A phenylalanine in a loop marks this site on a DUF2442 domain-containing protein from Bacillota. The binder is an antibody Fv with a heavy chain (HC) and a light chain (LC). All structures and binding outcomes here come from computer prediction rather than measurement.

Target: MEGRPITKVEPMENGMLQVTFDTGNFVTVDMKPRFTGFRFGALQHSDIWNSADTDGSFVHWYKSGCPAPVAELAYDEIMKMTLGKSY

Starting design: VH: EVKLQESGPGLVAPSQSLSITCTVSGFSLSSYSINWVRQPPGKGLEWLGMIRANGWEYYNSALKSRLSISKDNSKSQVFLKMNSLQTDDTARYYCARDLNYGYIYFMDYWGQGTSVTVSS VL: DIELTQSPASLAVSLGQRATISCRASKSLVEDDHNLLFWYQQKPGQPPKLLIYLASNRASGVPDRFWGSGSGTDFTLNIHPVEEEDAATYYCQHRLEAPITFGAGTKLEIK

Structure prediction before any mutation:
Amino acid sequence: MEGRPITKVEPMENGMLQVTFDTGNFVTVDMKPRFTGFRFGALQHSDIWNSADTDGSFVHWYKSGCPAPVAELAYDEIMKMTLGKSY
Amino acid sequence: EVKLQESGPGLVAPSQSLSITCTVSGFSLSSYSINWVRQPPGKGLEWLGMIRANGWEYYNSALKSRLSISKDNSKSQVFLKMNSLQTDDTARYYCARDLNYGYIYFMDYWGQGTSVTVSS
Amino acid sequence: DIELTQSPASLAVSLGQRATISCRASKSLVEDDHNLLFWYQQKPGQPPKLLIYLASNRASGVPDRFWGSGSGTDFTLNIHPVEEEDAATYYCQHRLEAPITFGAGTKLEIK
């Protein structure tokens, strides 16, 4: 059996991503600083940003009409991004 | 076996357009990005742009008005088109595969390049 | 655009000695604790070959005598011991944001 720690993802205003875990806890990740980079730059486009969903282990974003994700973010990466902040 | 091969016109008159084809084998264009890089004779490397596996395109802003990159996944081909050529566009043009995994993305396989001379 | 300043422009090194090549970026190349800096080797008549990715990781098949170090804005490529086949031009390249840019290159000669 594999764990699925992510239960919900909500793309919010100003590049804020709320990620809810199987414990019921959530974190908020500020993705806006990454919109200038190659990995996450496509997320500055609202239709792609608002496409965020999860398979339980990753957050994925999609471009309309394309089955392959434009970007992905793993659970472990979300934890690293939030632990690196004073919140 | 991963291979990339560029094919272009060799000689182009000023003000005309350049079209170069990158034909790939040993991997799928639906899984990897392709960069275009050029190198004038005796000079350094200049990135022109890329097309990602999902079709998203990036361009060098200094050249963006004259460049287009497209692909045909079923033919394993990537296309570079550049308009309004001048003599300083004379260079060897390369396509290079981009490993697309998190932050581990770099140009791991390159073609041999195709020489383009812009001269009347 | 991010400017990468390589130094020296050229150097000549005796066999078995150390070559040190510097690359300085006009802004930090760090994103999510990764230094988005890459080193390429180009021999005459050949396309560039990847040597180092993410500042310090050797690409597949690259000998231990090549290593990269540095972080933020200041990076180095070291070659020790230098061998005959290392005569080439070395380029640093960043991947932080578009456009991707390269340093002007450092030509290494064996004296």
């Amino acid at each position: 059996m594999e764990g699925r720690p992510i239960t919900k993802v909500e793309p919010m205003e100003n590049g804020m991503l709320q990620v809810t875990f199987d414990t019921g806890n959530f974190v908020t990740v500020d993705m806006k600083p990454r919109f200038t980079g190659f990995r996450f730059g496509a997320l500055q486009h609202s239709d792609i940003w608002n496409s965020a969903d999860t398979d339980g282990s990753f957050v994925h974003w999609y471009k309309s009409g394309c089955p392959a994700p434009v970007a992905e973010l793993a659970y472990d990466e979300i934890m690293k991004m939030t632990l690196g902040k004073s919140y | 076996e991963v291979k990339l091969q560029e094919s272009g016109p060799g000689l182009v008159a000023p003000s005309q357009s350049l079209s170069i084809t990158c034909t790939v084998s040993g991997f799928s264009l639906s899984s990897y990005s392709i960069n275009w890089v050029r190198q004038p004779p005796g000079k350094g490397l200049e990135w022109l742009g890329m097309i990602r596996a999902n079709g998203w395109e990036y361009y060098n802003s200094a050249l963006k008005s004259r460049l287009s990159i497209s692909k045909d996944n079923s033919k394993s081909q990537v296309f570079l088109k550049m308009n309004s050529l001048q003599t300083d566009d004379t260079a060897r043009y390369y396509c290079a595969r981009d490993l697309n995994y998190g932050y581990i993305y770099f140009m791991d396989y390159w073609g041999q390049g195709t020489s383009v001379t812009v001269s009347s | 655009d991010i400017e990468l300043t390589q130094s020296p422009a050229s150097l000549a090194v005796s066999l078995g000695q150390r070559a040190t090549i510097s690359c300085r970026a006009s802004k930090s190349l760090v994103e999510d604790d990764h230094n988005l800096l890459f080193w390429y080797q180009q021999k005459p008549g050949q396309p560039p070959k990847l040597l180092i990715y993410l500042a310090s990781n050797r690409a597949s098949g690259v000998p231990d005598r090549f290593w990269g170090s540095g972080s933020g804005t200041d990076f180095t490529l070291n070659i020790h011991p230098v061998e005959e086949e290392d005569a080439a031009t070395y380029y640093c390249q960043h991947r932080l944001e578009a456009p991707i840019t390269f340093g002007a290159g450092t030509k290494l000669e064996i004296k």

Numbering runs sequentially along each chain. Binder residues are labelled HC or LC, and unlabelled residues are the target's. That phenylalanine, Phe38, starts out surrounded by HC Trp47, HC Met50, HC Tyr58, HC Tyr105, LC Arg95, LC Ala98 and LC Ile100. Each variant is built on the baseline, the best design so far, and compared with it.

## Variant 1: Across the HC loops

Q: HC Asn54 in CDR-H2 rests on Val70, while HC Ser30 and HC Asn100 have no lasting contacts. What follows from HC Ser30→Thr, HC Asn54→Ala and HC Asn100→Glu?

A: The variant outperforms the start in silico and becomes the baseline. HC Ala54 keeps Val70, HC Thr30 grazes Ala68, and HC Glu100 finds no partner. Alanine may suit nonpolar Val70 better than an amide does, though no swap is isolated.

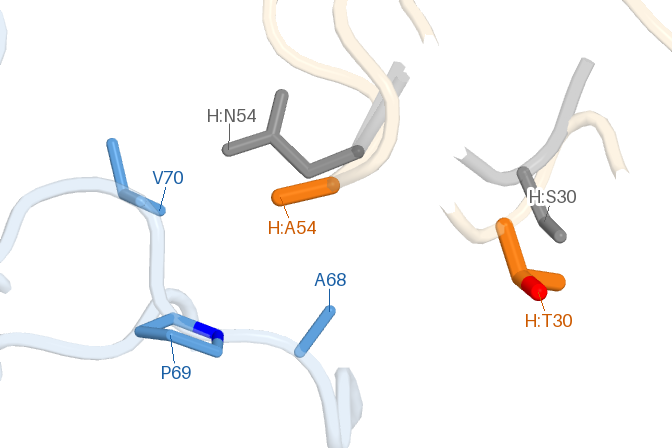
HC Asn54→Ala and HC Ser30→Thr near Ala68, Pro69 and Val70, with old side chains gray, new ones orange and target residues blue. In every panel, a dashed line is a polar contact in that particular model; the description keeps to bonds found in a majority of the models.

## Variant 2: Aromatics in and out

Q: HC Tyr105 now only brushes Phe38 and Arg39, LC Asp32 forms a salt bridge with Arg34, and LC Ile100 lies against Phe38. How do HC Tyr105→Ala, LC Asp32→Trp and LC Ile100→Phe fare?

A: They underperform badly in silico, and the binder cannot be placed reliably. Removing Arg34's charge partner while reshaping the Phe38 pocket may be too disruptive.

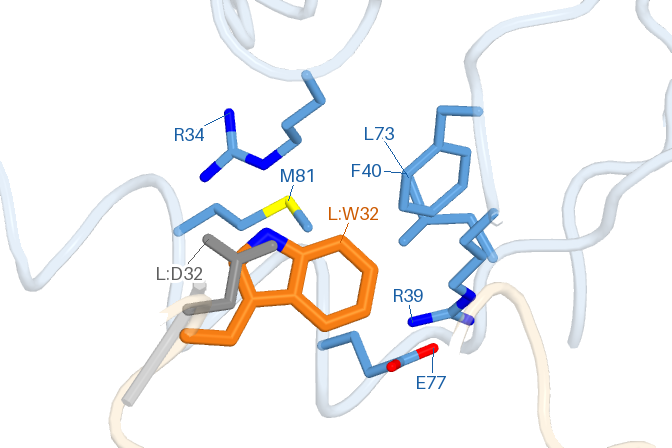
LC Asp32→Trp, laid onto the earlier design's pose, near Arg34, Phe40 and Met81.

## Variant 3: The CDR-H2 tryptophan

Q: HC Trp56 covers Ala42, His45 and Ile48, and HC Thr30 skims Ala68. What about HC Thr30→Val with HC Trp56→Phe?

A: It is about a tie in silico, so the baseline stays. HC Phe56 covers the same patch plus Lys63, suggesting that a smaller ring can serve. HC Val30 still skims Ala68, while HC Tyr58 loses its hydrogen bond to the Phe38 backbone.

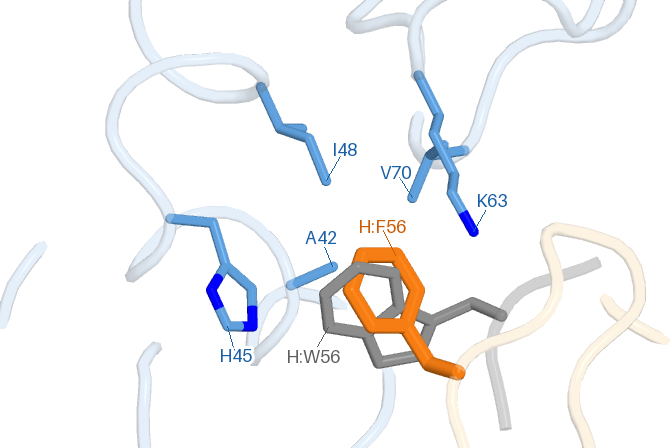
HC Trp56→Phe beside Ala42, His45, Ile48 and Lys63.

## Variant 4: Moving a tyrosine

Q: HC Tyr58 packs against Phe38 and hydrogen-bonds to its backbone. HC Gly102 grazes Arg39, and LC Leu96 grazes Thr36 through Phe38. What do HC Tyr58→Phe, HC Gly102→Tyr and LC Leu96→Arg bring?

A: The combination underperforms in silico. HC Tyr102 reaches Glu77, and LC Arg96 stays peripheral. HC Phe58 keeps its packing but lacks the hydroxyl for the hydrogen bond, which may contribute, although variant 3 tolerated losing that bond.

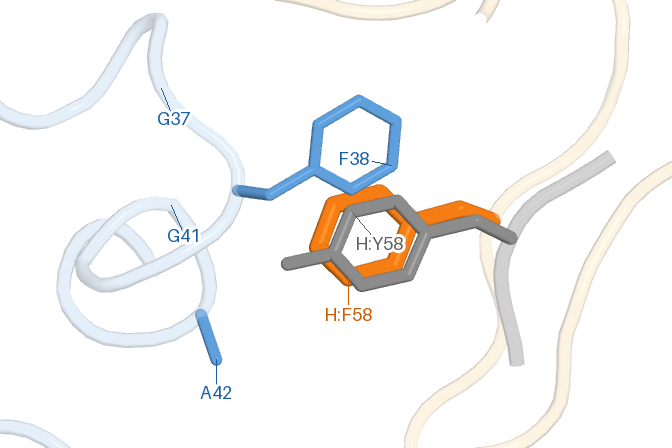
HC Tyr58→Phe near Gly37, Phe38 and Gly41.

## Variant 5: CDR-H3 and CDR-L1

Q: HC Tyr101 lightly touches Glu72, HC Tyr105 brushes Phe38 and Arg39, and LC Asp32 pairs with Arg34. How do HC Tyr101→Ser, HC Tyr105→Asn and LC Asp32→Met compare?

A: In silico, they underperform. HC Ser101 hydrogen-bonds to Glu72, and LC Met32 nestles among Arg34, Phe40, Leu73, Glu77 and Met81. However, the salt bridge disappears, HC Asn105 has no partner, and HC Ala54 leaves Val70. The added packing apparently cannot compensate.

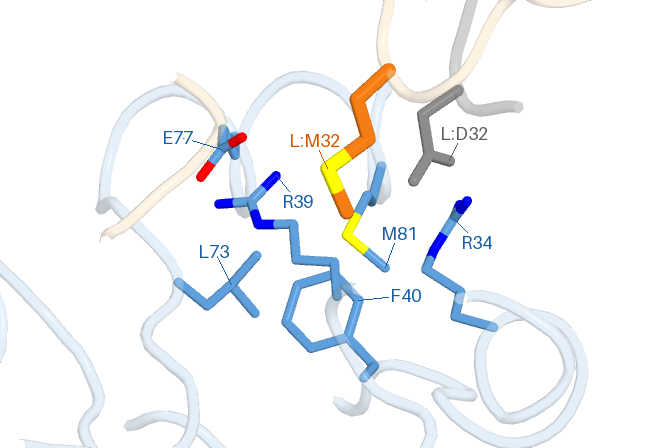
LC Asp32→Met among Arg34, Phe40, Leu73, Glu77 and Met81.

## Variant 6: Shifting charge

Q: HC Tyr103 leans on Arg39, and LC Arg95 on Phe38. What happens with HC Tyr103→Glu and LC Arg95→Val?

A: The pair underperforms severely in silico, with no trustworthy pose. Glutamate could in principle pair with Arg39, but both swaps remove large side chains that probably support this target loop.

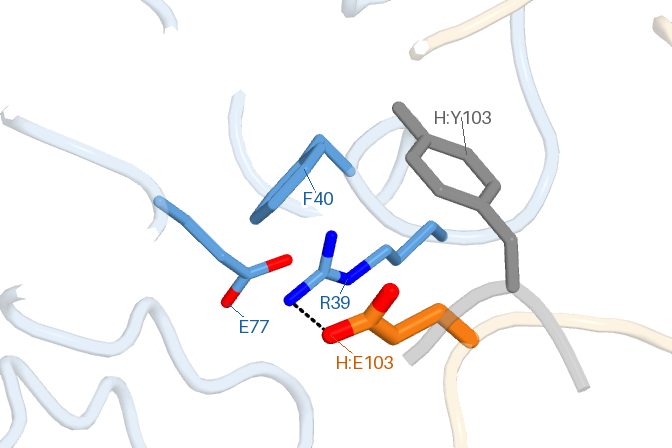
HC Tyr103→Glu near Arg39, Phe40 and Glu77.

## Variant 7: Small HC residues

Q: HC Ser33 has no stable contact, and HC Gly55 just reaches Lys63. Where do HC Ser33→Asn and HC Gly55→Asp lead?

A: To a new baseline, as the variant outperforms in silico. HC Asp55 hydrogen-bonds to Lys63 through its own backbone, and its negative charge may suit the lysine. HC Asn33 makes no lasting contact but could act indirectly. HC Arg52 loses a hydrogen bond to the Phe38 backbone.

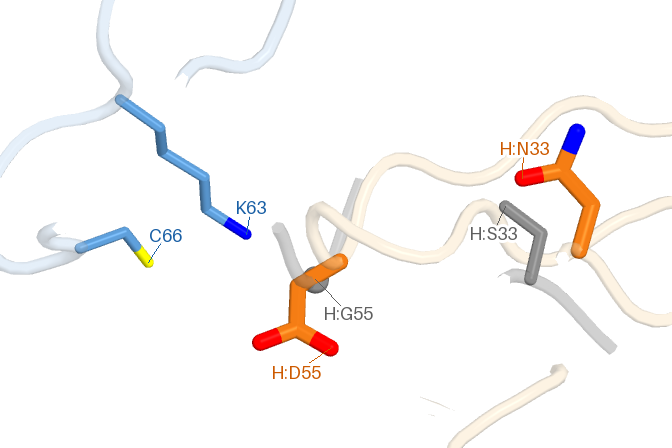
HC Gly55→Asp and HC Ser33→Asn, with Lys63 and Cys66.

## Variant 8: Rings on the LC

Q: LC Glu31 grazes Arg34, and LC Arg95 flanks Phe38. What is the effect of LC Glu31→Phe and LC Arg95→Tyr?

A: This design underperforms in silico. LC Tyr95 still meets Phe38, while LC Phe31 has no steady partner. Losing a negative charge near Arg34 may hurt, as may giving up arginine's ability to interact with an aromatic face.

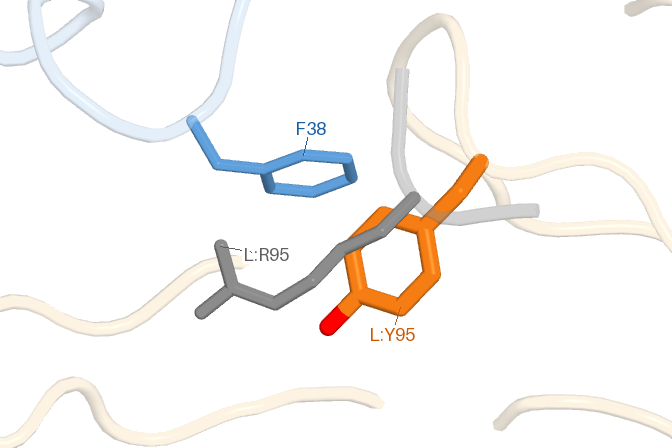
LC Arg95→Tyr beside Phe38.

## Variant 9: The CDR3 loops

Q: HC Gly102 skims Arg39, LC Arg95 presses on Phe38, and LC Leu96 skims Thr36 through Phe38. How about HC Gly102→Tyr, LC Arg95→Met and LC Leu96→Tyr?

A: The trio underperforms the baseline in silico. LC Met95 retains Phe38 and HC Tyr58 gains Gly41, but neither new tyrosine engages firmly. Nonpolar packing alone may not replace the arginine.

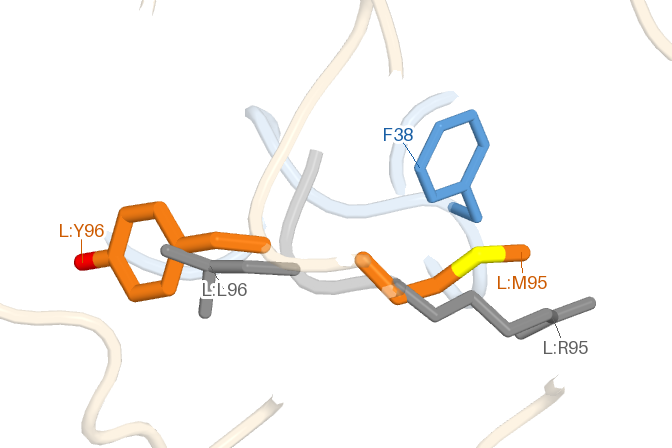
LC Leu96→Tyr and LC Arg95→Met near Phe38.

## Variant 10: An amide and a ring

Q: HC Tyr58 holds Phe38 by packing and a hydrogen bond, while LC Glu31 brushes Arg34. What comes of HC Tyr58→Gln and LC Glu31→Tyr?

A: It underperforms by a wide margin in silico, and no dependable pose emerges. Glutamine can hydrogen-bond but offers Phe38 no ring, and Arg34 loses a nearby acid. Either could matter.

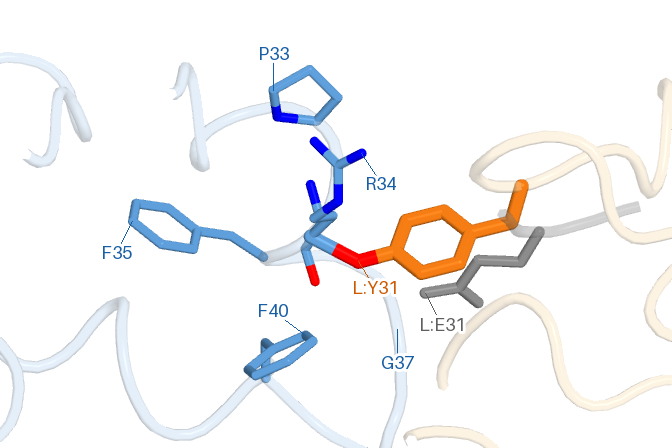
LC Glu31→Tyr near Pro33, Arg34 and Phe35.

## Variant 11: Greasier side chains

Q: HC Asp55 bonds to Lys63, HC Tyr58 grips Phe38, and LC Glu97 grazes Thr36 and Phe38. How do HC Asp55→Trp, HC Tyr58→Leu and LC Glu97→Leu perform?

A: Together they underperform in silico. HC Trp55 keeps the backbone bond to Lys63, LC Leu97 meets Thr36, and LC Leu96 gains a backbone bond with Phe38. HC Leu58 packs against Phe38 without hydrogen-bonding, so the missing tyrosine is again a suspect.

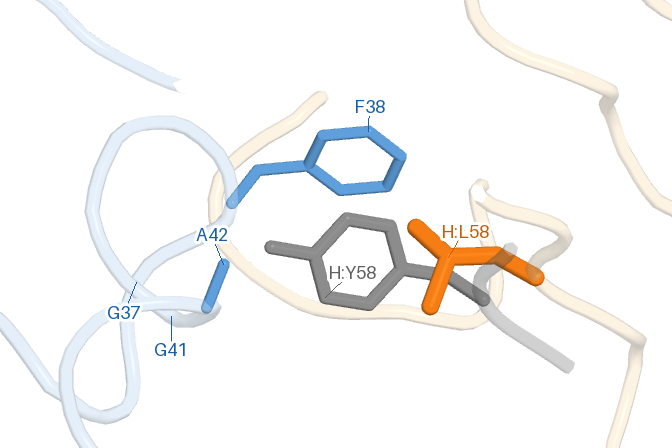
HC Tyr58→Leu near Gly37, Phe38 and Gly41.

## Variant 12: A single CDR-H2 position

Q: HC Ala53 makes no consistent target contact. What does HC Ala53→Tyr do alone?

A: It outperforms in silico and is carried forward. The ring only grazes Val70, but HC Arg52 regains its bond to the Phe38 backbone, the HC Ala54 backbone bonds to Lys63, and HC Glu100 packs against Arg39. The tyrosine probably helps by settling the surrounding loops.

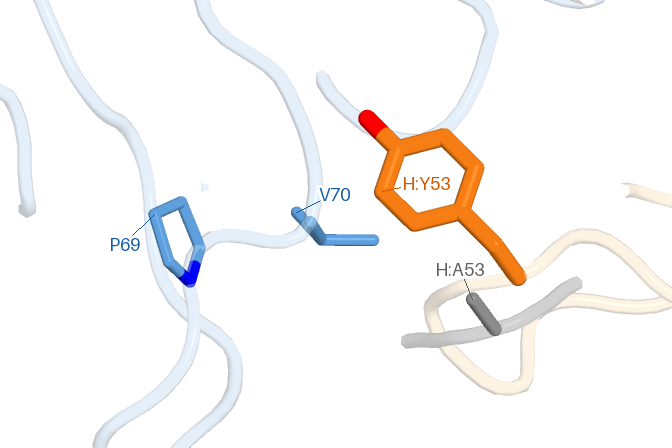
HC Ala53→Tyr near Pro69 and Val70.

## Variant 13: Revisiting asparagine

Q: HC Ala54 contacts Lys63 and Val70, and LC Ile100 borders Phe38. What results from HC Ala54→Asn with LC Ile100→Val?

A: The variant underperforms sharply in silico. LC Val100 keeps Phe38, and HC Asn54 hydrogen-bonds to the backbone of Pro69 and Val70. Meanwhile, HC Arg52 loses its Phe38 bond, HC Asp55 its Lys63 bond, and HC Glu100 its Arg39 contact. The amide may pull CDR-H2 out of position.

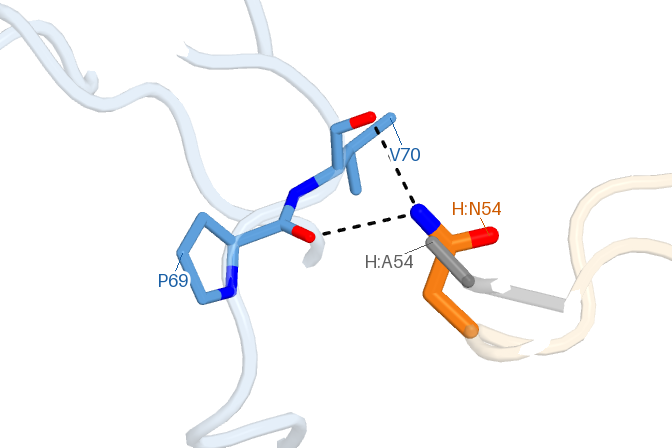
HC Ala54→Asn beside Pro69 and Val70.

## Variant 14: Methionine in CDR-H2

Q: HC Ala54 touches Lys63 and Val70, LC Leu96 skirts the Phe38 loop, and LC Ile100 meets Phe38 itself. What about HC Ala54→Met, LC Leu96→Tyr and LC Ile100→Ser?

A: They roughly match the baseline in silico, and are not kept. Each new residue preserves its predecessor's contacts, though HC Tyr103 shifts from Met81 to Arg39. Flexible methionine seems to fit, and tolerance of LC Ser100 hints that the asparagine was variant 13's larger problem.

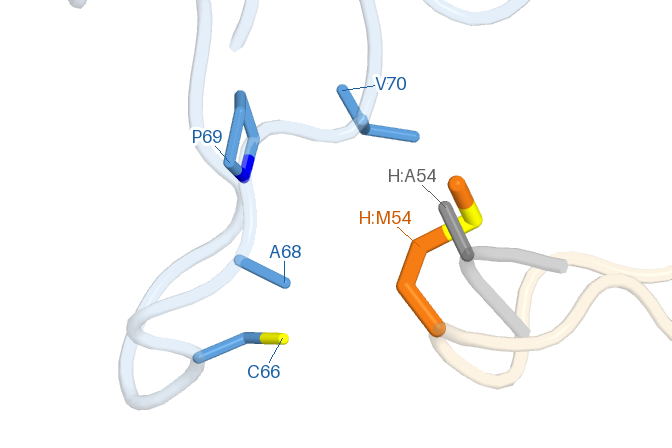
HC Ala54→Met near Cys66, Ala68, Pro69 and Val70.

## Variant 15: Tryptophan on both chains

Q: HC Ala54 sits by Lys63 and Val70, LC Asp32 pairs with Arg34, and LC Leu96 skims the Phe38 loop. How do HC Ala54→Trp, LC Asp32→Trp and LC Leu96→Tyr fare?

A: In silico, they underperform heavily. HC Trp54 packs against Lys63 and Val70, LC Trp32 fills the patch around Phe40 and Met81, and LC Tyr96 grazes Gly37. The salt bridge and the backbone bonds to Lys63 vanish, suggesting that bulk displaces useful polar contacts.

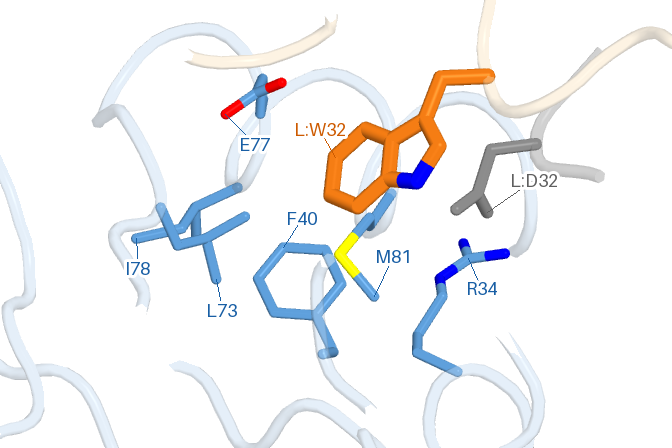
LC Asp32→Trp among Arg34, Phe40, Leu73, Glu77 and Met81.

## Variant 16: Aromatic or aliphatic

Q: HC Trp56 now spans Ala42, His45, Ile48, Lys63 and Val70. What does HC Trp56→Leu do by itself?

A: It underperforms in silico. Leucine only brushes Ala42, His45 and Lys63, and both HC Arg52 and HC Tyr58 lose their Phe38 hydrogen bonds. Since phenylalanine was tolerated earlier, this patch probably needs a broad, flat ring.

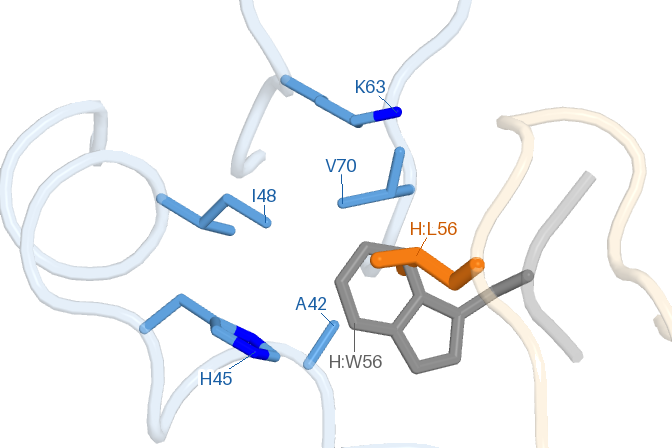
HC Trp56→Leu beside Ala42, His45, Ile48, Lys63 and Val70.

## Variant 17: A pair of aromatics

Q: HC Ala54 meets Lys63 and Val70, and LC Arg95 lines the Phe38 pocket. What follows from HC Ala54→Trp and LC Arg95→Phe?

A: The pair greatly underperforms in silico. HC Trp54 adds Cys66 and LC Phe95 keeps Phe38, but HC Trp47 loses Phe38, and the bonds from HC Arg52 to Val70 and HC Asp55 to Lys63 break. The rigid rings may shift how the antibody sits.

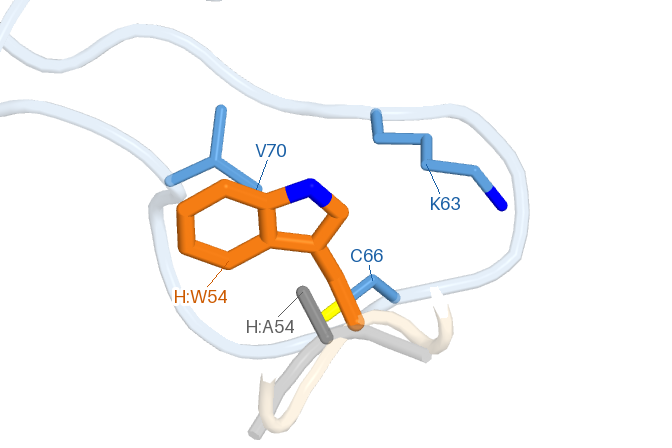
HC Ala54→Trp near Lys63, Cys66 and Val70, with the old binder laid onto the new pose.

## Variant 18: Reworking CDR-H3

Q: HC Glu100 rests on Arg39, HC Gly102 grazes Arg39 and Glu77, and HC Tyr103 lies against Met81. What happens with HC Glu100→Leu, HC Gly102→Arg and HC Tyr103→His?

A: This set underperforms markedly in silico. HC Arg102 forms a salt bridge with Asp76, but HC Leu100 loses Arg39 and HC His103 trades Met81 for Arg39. A more positive loop may suit Arg39 poorly, and the glycine may be needed for its shape.

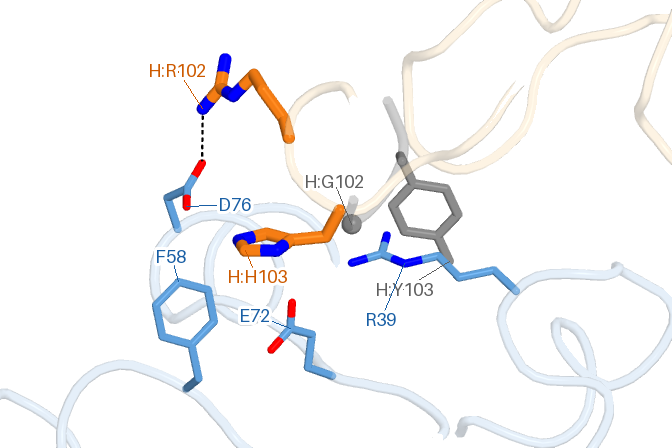
HC Tyr103→His and HC Gly102→Arg near the target's Arg39, Phe58, Glu72 and Asp76, with the old binder laid onto the new pose.

## What this target wants

Variant 12 is the best overall, far outperforming the start in silico with a confidently predicted interface. It carries HC Ser30→Thr, HC Ser33→Asn, HC Ala53→Tyr, HC Asn54→Ala, HC Gly55→Asp and HC Asn100→Glu.

Final design: VH: EVKLQESGPGLVAPSQSLSITCTVSGFSLTSYNINWVRQPPGKGLEWLGMIRYADWEYYNSALKSRLSISKDNSKSQVFLKMNSLQTDDTARYYCARDLEYGYIYFMDYWGQGTSVTVSS VL: DIELTQSPASLAVSLGQRATISCRASKSLVEDDHNLLFWYQQKPGQPPKLLIYLASNRASGVPDRFWGSGSGTDFTLNIHPVEEEDAATYYCQHRLEAPITFGAGTKLEIK

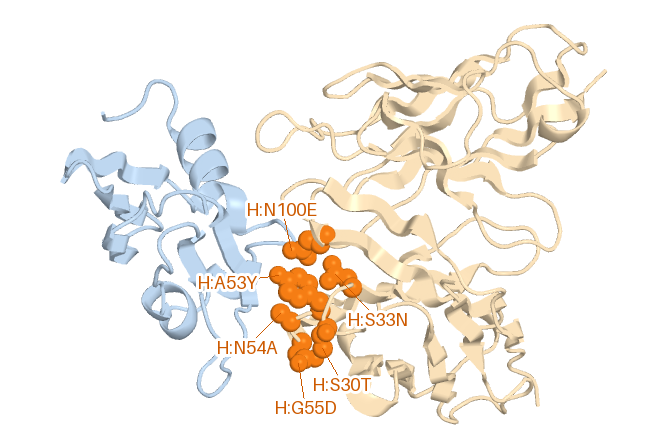
The whole final complex, with the target pale blue, the binder pale orange and side chains that differ from the start as orange spheres.

The predictions favor enclosing Phe38 with HC Trp47, HC Met50, HC Tyr58, LC Arg95, LC Ala98 and the more permissive LC Ile100, while HC Arg52 and HC Tyr58 hydrogen-bond to its backbone. In CDR-H2 they favor tyrosine at HC 53, alanine or methionine at HC 54 against Val70, and an aromatic ring at HC 56. Only HC 53 and HC 56 were tested alone, so other preferences are more tentative.

The favored design also places acids near the target's basic residues: LC Asp32 at Arg34, HC Glu100 at Arg39 and HC Asp55 at Lys63. Predictions argue against asparagine or tryptophan at HC 54, and against replacing HC Tyr58, HC Gly102, HC Tyr103, LC Asp32 or LC Arg95. Extra packing that costs the existing polar contacts is generally a poor trade for predicted binding.